The target is a cupin domain-containing protein from Sphingomonas, possibly just one domain of it. The site is built mostly of β-strands, where exposed backbone and hydrophobic side chains lie among charged residues.

Target sequence: MTVEEGRHDLFVLTGGLRLDGRDLATGAYVAMDGGSDLTAGEAGATLFHFRKRHAGPASRTIVNPGNRVWRTGIIPGVRRCDLRVSDHEVALVTFDPATRIRPHRHHRGEEIYVLAGALHGAPMRLGPGEWHRLDPHAIHAPRAMEATMILLLTGHLSSEGFGARSTHPPTPRDPDPL

Starting design, a 64-residue minibinder: MTKRVYAIFIDEDGKVTVREFPRNGSYTFTTRDTPGITRLILARDDETTTQVVTFNENEPPLLR

Here is the predicted structure of the unmutated complex.
Amino acid sequence: MTVEEGRHDLFVLTGGLRLDGRDLATGAYVAMDGGSDLTAGEAGATLFHFRKRHAGPASRTIVNPGNRVWRTGIIPGVRRCDLRVSDHEVALVTFDPATRIRPHRHHRGEEIYVLAGALHGAPMRLGPGEWHRLDPHAIHAPRAMEATMILLLTGHLSSEGFGARSTHPPTPRDPDPL
Amino acid sequence: MTKRVYAIFIDEDGKVTVREFPRNGSYTFTTRDTPGITRLILARDDETTTQVVTFNENEPPLLR
Repeated sequence: MTVEEGRHDLFVLTGGLRLDGRDLATGAYVAMDGGSDLTAGEAGATLFHFRKRHAGPASRTIVNPGNRVWRTGIIPGVRRCDLRVSDHEVALVTFDPATRIRPHRHHRGEEIYVLAGALHGAPMRLGPGEWHRLDPHAIHAPRAMEATMILLLTGHLSSEGFGARSTHPPTPRDPDPL
Repeated sequence: MTKRVYAIFIDEDGKVTVREFPRNGSYTFTTRDTPGITRLILARDDETTTQVVTFNENEPPLLR
């Protein structure tokens, strides 16, 4: 698999990945600038992959599961592992059972992929393998009933289109995307 | 022309289905409820892509 030039976030959801002669196991994260060839391991690979345009020197930063650094999140019961802190952010976030976060929005967009457990109020229930993208105007109040882990991307979407269209959605009568 | 969001579903036989969405809005996707899908790409016109992709050692090159 070839990825084009840009700023990339790669997360190994299942199986293994070979990048630049390295073997990356399930749960590995790569922050990558520039293009590359990606090879699945013997058992195959499933990746979560984000790309945006970016000009700059090639770079690679790898966070393996054993190298994750956890800190307290915004409230008790939330922990956070920062994977990228640059022009946009990528993190792993864990929720203890019965953890709730107050209603809020992300000005420059948000994407959530559920790795384990389930997240409610985001704005609907998301189980493992489900992924949701919020526009910059969406308000949500995530809560976990069981132990939950997510991959979280924030500030990675352009706000230009959303900010310029700060009107009501054309629906509730628009067809829901599936 | 109006910028759009495209969801591109590619199954294990290489069959492509595309759904188009307004640029404004929030969307939920799952590989769990789409059996036979090996690649799901959320493309936002010329700006960003997010994808979930399954591939093997001998998988064909990415679509251009």

All structures and binding outcomes here come from computational prediction, not measurement. Each design changes the running best, initially the starting design, and is compared with it.

## Design 1: Thr48 and Gln51

Changing binder Thr48 to Ala and Gln51 to Phe greatly reduces predicted binding. In the starting design, Thr48 rests against target Phe50, while Gln51 pairs its backbone with target His49 and also hydrogen-bonds to that residue's side chain. The new complex cannot be modelled reliably, so its contacts offer no explanation. Both changes are dropped.

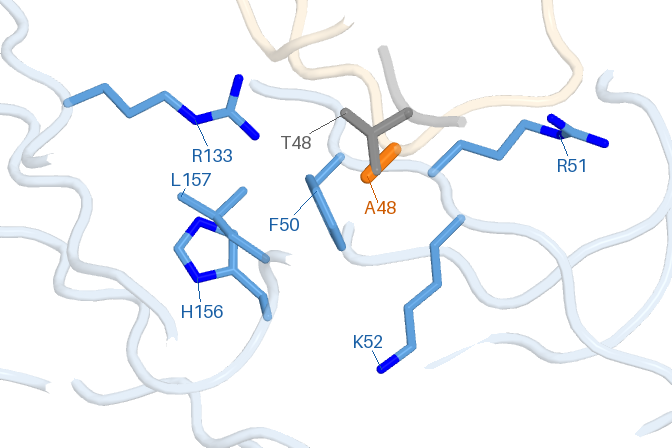
Thr48 to Ala near target Phe50, Arg51 and Lys52, with the old side chain gray, the new one orange and target residues blue. The close-ups each come from a single predicted structure, whose polar contacts are dashed; some don't hold up in repeat predictions, and the text doesn't count them.

## Design 2: Thr50 and Pro61

With Thr50 changed to Ser and Pro61 to Leu, the design is a better predicted binder. Ser50 keeps the hydrogen bond to target Glu111 and adds one to Arg133, though it loses contact with Phe48. Pro61 had no stable partner, whereas Leu61 packs against target Leu38 and pairs with its backbone. Unlike proline, leucine has a backbone NH to donate, which may help, but either change could account for the gain. Both are carried forward.

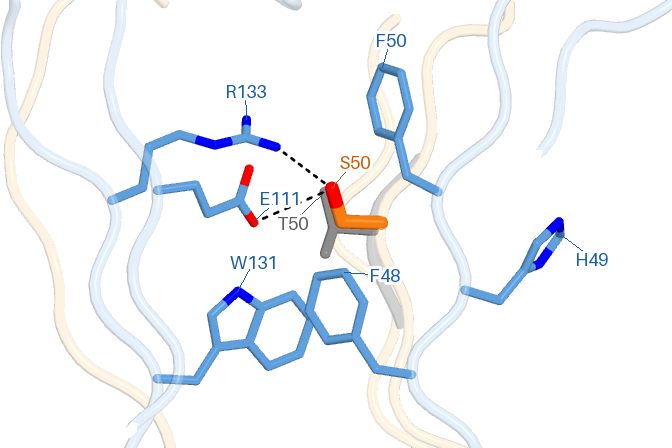
Thr50 to Ser among target Phe48, Glu111, Trp131 and Arg133.

## Design 3: Leu62 and Arg64

Changing Leu62 to Gln and Arg64 to Ala is expected to hurt. Leu62 lay against target Asp37, but Gln62 finds no lasting contact. Arg64 hydrogen-bonded through its backbone to target Arg51, which Ala64 only grazes. The binder's tail seems to lose its grip, and neither change is kept.

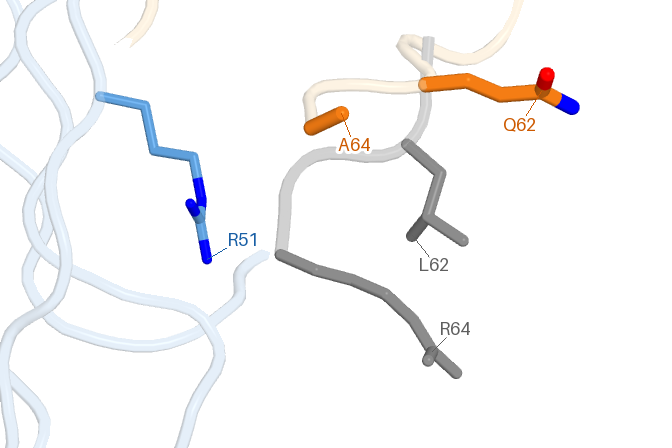
Arg64 to Ala and Leu62 to Gln with target Arg51, the old binder overlaid on the new pose.

## Design 4: Gln51 and Glu57

Gln51 to Ala with Glu57 to Gly gives a poorer predicted binder. Ala51 still pairs with the backbone of target His49 but loses the side-chain hydrogen bond and packing. Gly57 removes a like charge beside target Glu42, along with the packing there. These losses may outweigh any relief from repulsion, and the running best stands.

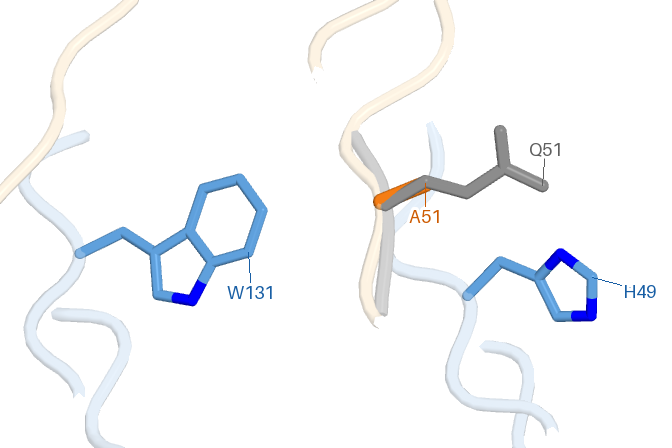
Gln51 to Ala beside target His49 and Trp131.

## Design 5: Tyr27

Changing Tyr27 to Lys leaves predicted binding about the same. Packing against target Arg133 goes, but the backbone hydrogen bonds to His132 and Arg133 remain, suggesting that this position works mainly through its backbone. Tyr27 stays.

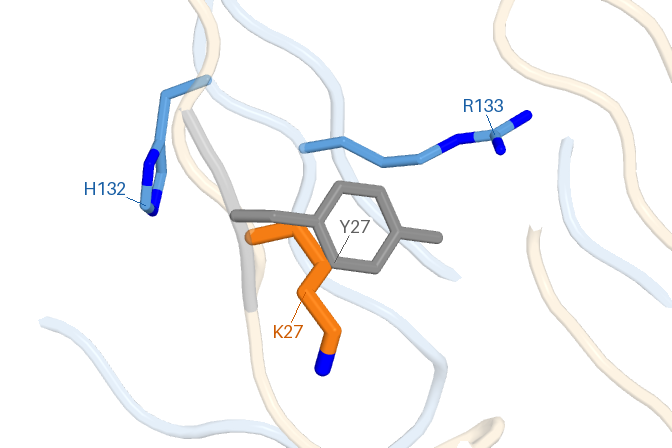
Tyr27 to Lys beside target His132 and Arg133.

## Design 6: Glu47

When Glu47 is changed to Asp, predicted binding is improved. Glu47, in a binder loop, formed a salt bridge with target Arg53. Asp47 still packs against Arg53 but makes its salt bridge with Arg51. The shorter side chain may position the negative charge better in this basic patch. The design becomes the running best.

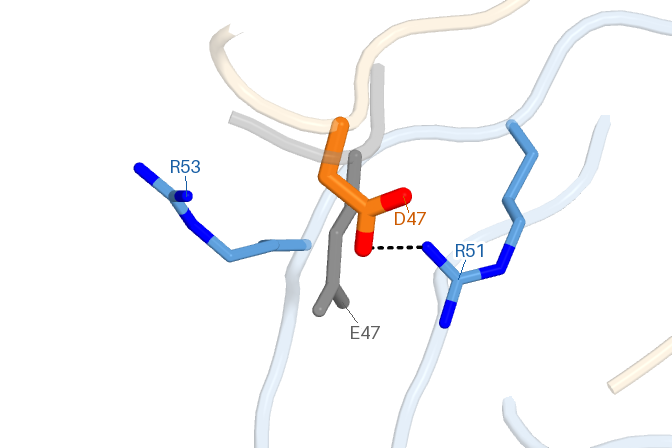
Glu47 to Asp with target Arg51 and Arg53.

## Design 7: Asn58

Asn58 to Asp makes no real difference to predicted binding. Neither version of this loop residue holds a consistent contact with the target, so the added charge probably has little to act on. The change is set aside.

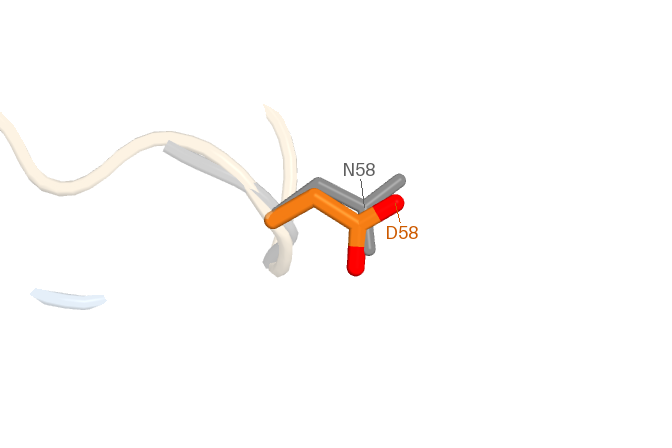
Asn58 to Asp, with no target residue close enough to draw.

## Design 8: Thr30

Changing Thr30 to Asn is expected to help. Both residues lie against target Glu130, so the local contact does not explain the gain. Nearby, binder Thr31 gains a hydrogen bond to target Tyr113, and binder Asp33 no longer sits close to the like charge of target Glu130. The benefit may come from how this stretch settles. Asn30 is carried forward.

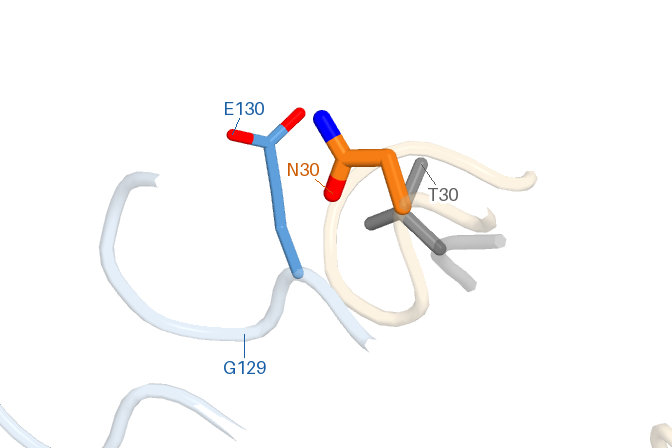
Thr30 to Asn beside target Gly129 and Glu130.

## Design 9: Arg32 and Thr48

With Arg32 changed to Thr and Thr48 to Trp, predicted binding is reduced. Thr32 gives up most of the arginine's contact with target Pro128 and Gly129. Thr48 touched target Lys52, and Trp48 also reaches Phe50, Arg133 and Leu157. However, binder Asp47 loses its salt bridge to target Arg51, and binder Arg44 loses hold of target Leu157. The large ring may displace useful interactions, although the two changes cannot be separated. Both are discarded.

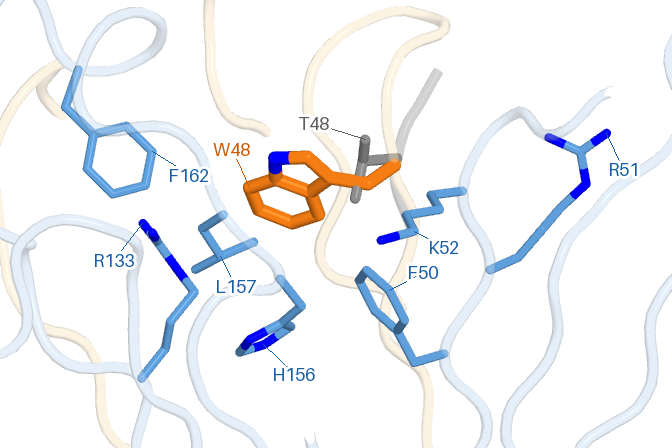
Thr48 to Trp among target Phe50, Lys52, Arg133 and Leu157.

## Design 10: Asn30 and Phe55

Asn30 to Leu with Phe55 to Ala makes a far poorer predicted binder. Phe55 covered a largely hydrophobic patch of target Leu17, Leu38, Thr39, Ala40 and Ala45, while Ala55 retains only backbone pairing with Ala45. Leu30 still touches target Glu130, but neighbouring binder Thr31 loses its hydrogen bonds to target Tyr113 and Gly129. Either disruption could be costly, and the running best is retained.

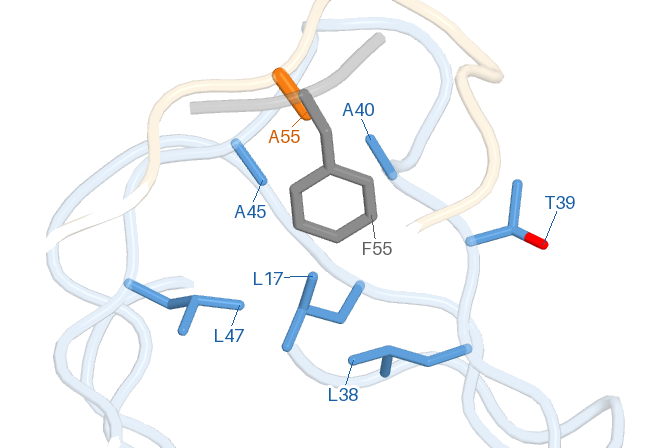
Phe55 to Ala at target Leu17, Leu38, Ala40 and Ala45.

## Design 11: Leu40 and Arg44

Changing Leu40 to Ile and Arg44 to Tyr improves predicted binding. Ile40 packs against target Trp131, as leucine did. Tyr44 gives up arginine's hydrogen bond to the backbone of target Leu157 but still packs there, and it adds packing against Arg133 and a hydrogen bond to Glu111. A neutral ring with a hydroxyl plausibly suits this spot between opposite charges, though its contribution is not isolated. Both changes join the running best.

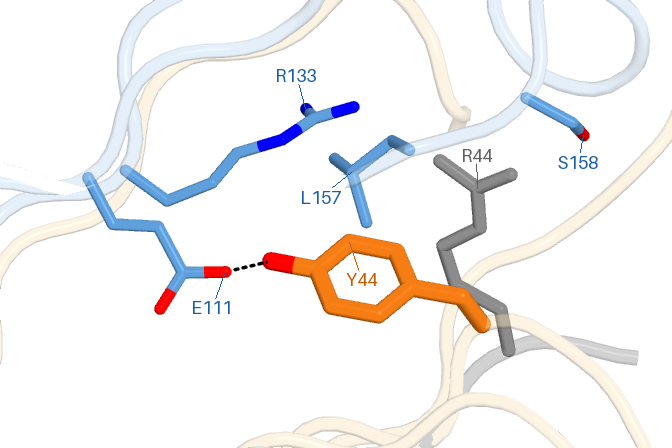
Arg44 to Tyr among target Glu111, Arg133 and Leu157.

## Design 12: Phe55

With Phe55 changed to Leu, predicted binding is essentially unchanged. Leu55 keeps backbone pairing with target Ala45 but packs only against Ala40. Meanwhile, binder Asn58 gains hydrogen bonds to target Arg18 and Ala40. Similar bonds appeared in design 10, so they seem insufficient alone, and leucine's remaining bulk may matter. Phe55 stays.

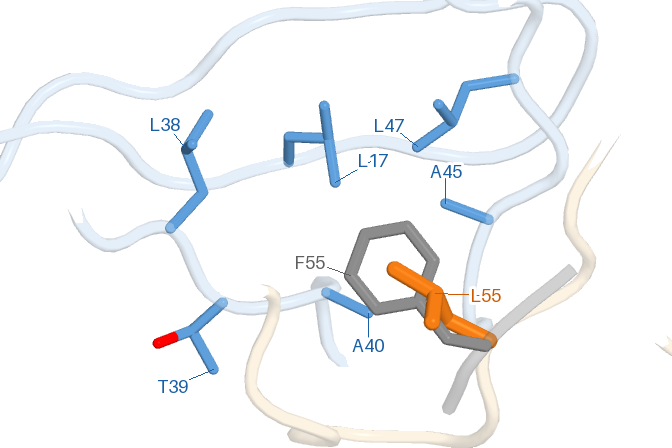
Phe55 to Leu at target Leu38, Ala40 and Ala45.

## Design 13: Asn24 and Thr54

Changing Asn24 to Gln and Thr54 to Tyr yields a poorer predicted binder. Position 24 only brushes the target in either form. Tyr54 trades threonine's hydrogen bond to target Thr46 for packing against Gly44 and Ala45, and binder Arg23, Ser26 and Asp47 also lose hydrogen bonds. The new packing apparently fails to compensate, and neither change is adopted.

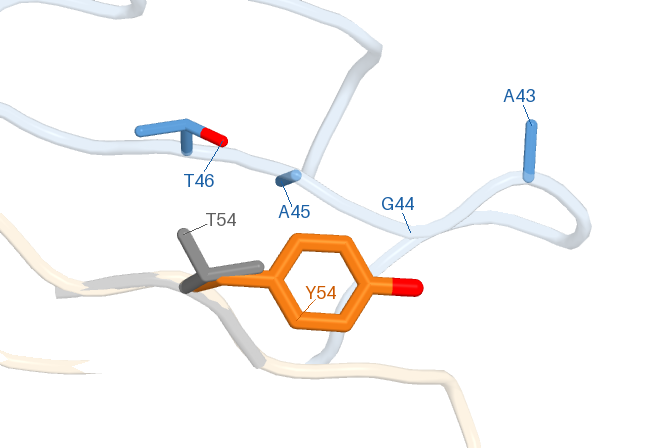
Thr54 to Tyr beside target Gly44, Ala45 and Thr46.

## Design 14: Val53

Val53 to Phe is expected neither to help nor to hurt. The ring adds contact with target His49 while preserving packing and backbone pairing with Leu47. Elsewhere, binder Arg64 loses a salt bridge to target Asp37, perhaps offsetting the addition. Val53 is retained.

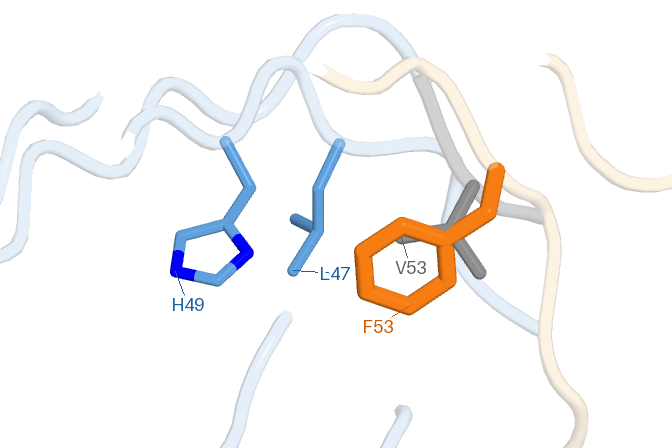
Val53 to Phe beside target Leu47 and His49.

## Design 15: Val53 and Phe55

Changing both Val53 and Phe55 to Leu leaves predicted binding level with the running best. Leu53 reproduces valine's contacts with target Leu47. Leu55 again packs only against target Ala40, while binder Asn58 and Glu59 gain backbone hydrogen bonds nearby. Both positions seem to tolerate leucine, but neither change is carried forward.

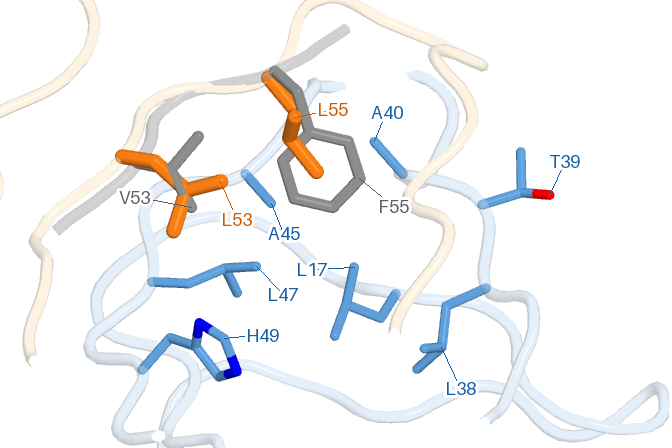
Val53 to Leu and Phe55 to Leu near target Leu38, Ala40, Ala45 and Leu47.

## What the target wants

The best overall is design 11, a far better predicted binder than the start, with a confidently modelled interface. It carries Thr30 to Asn, Leu40 to Ile, Arg44 to Tyr, Glu47 to Asp, Thr50 to Ser and Pro61 to Leu.

Final sequence: MTKRVYAIFIDEDGKVTVREFPRNGSYTFNTRDTPGITRIILAYDDDTTSQVVTFNENEPLLLR

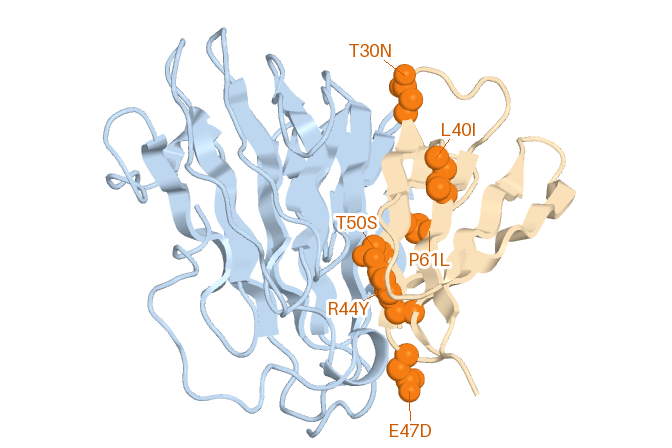
The final complex, with the target pale blue, the binder pale orange and side chains that differ from the start as orange spheres.

The predictions favor a binder that pairs backbones with the target along several stretches: binder residues 27 to 31 with target Gly129 to Arg133, residues 49 to 55 with target Ala45 to Arg51, and residues 61 and 63 with target Leu38 and Ser36. Binder Phe29, Ile40, Leu42 and Val52 form a hydrophobic cover over target Trp131. Position 55 accepts Phe or Leu, and position 53 accepts Val, Leu or Phe.

Among polar residues, the clearest predicted preferences, each tested alone, are Asp47 facing target Arg51 and Arg53, and Asn30 beside target Glu130. Tyr44 and Ser50, both hydrogen-bonded to target Glu111, are favored as parts of paired changes, as is Leu61.

The predictions also favor keeping binder Gln51 against target His49, Thr54 against target Thr46, and the tail's Leu62 and Arg64. They argue against Ala at position 55 and Ala or Trp at position 48, although all these cautions rest on paired changes. Extra bulk is not expected to help merely because it touches more of the target.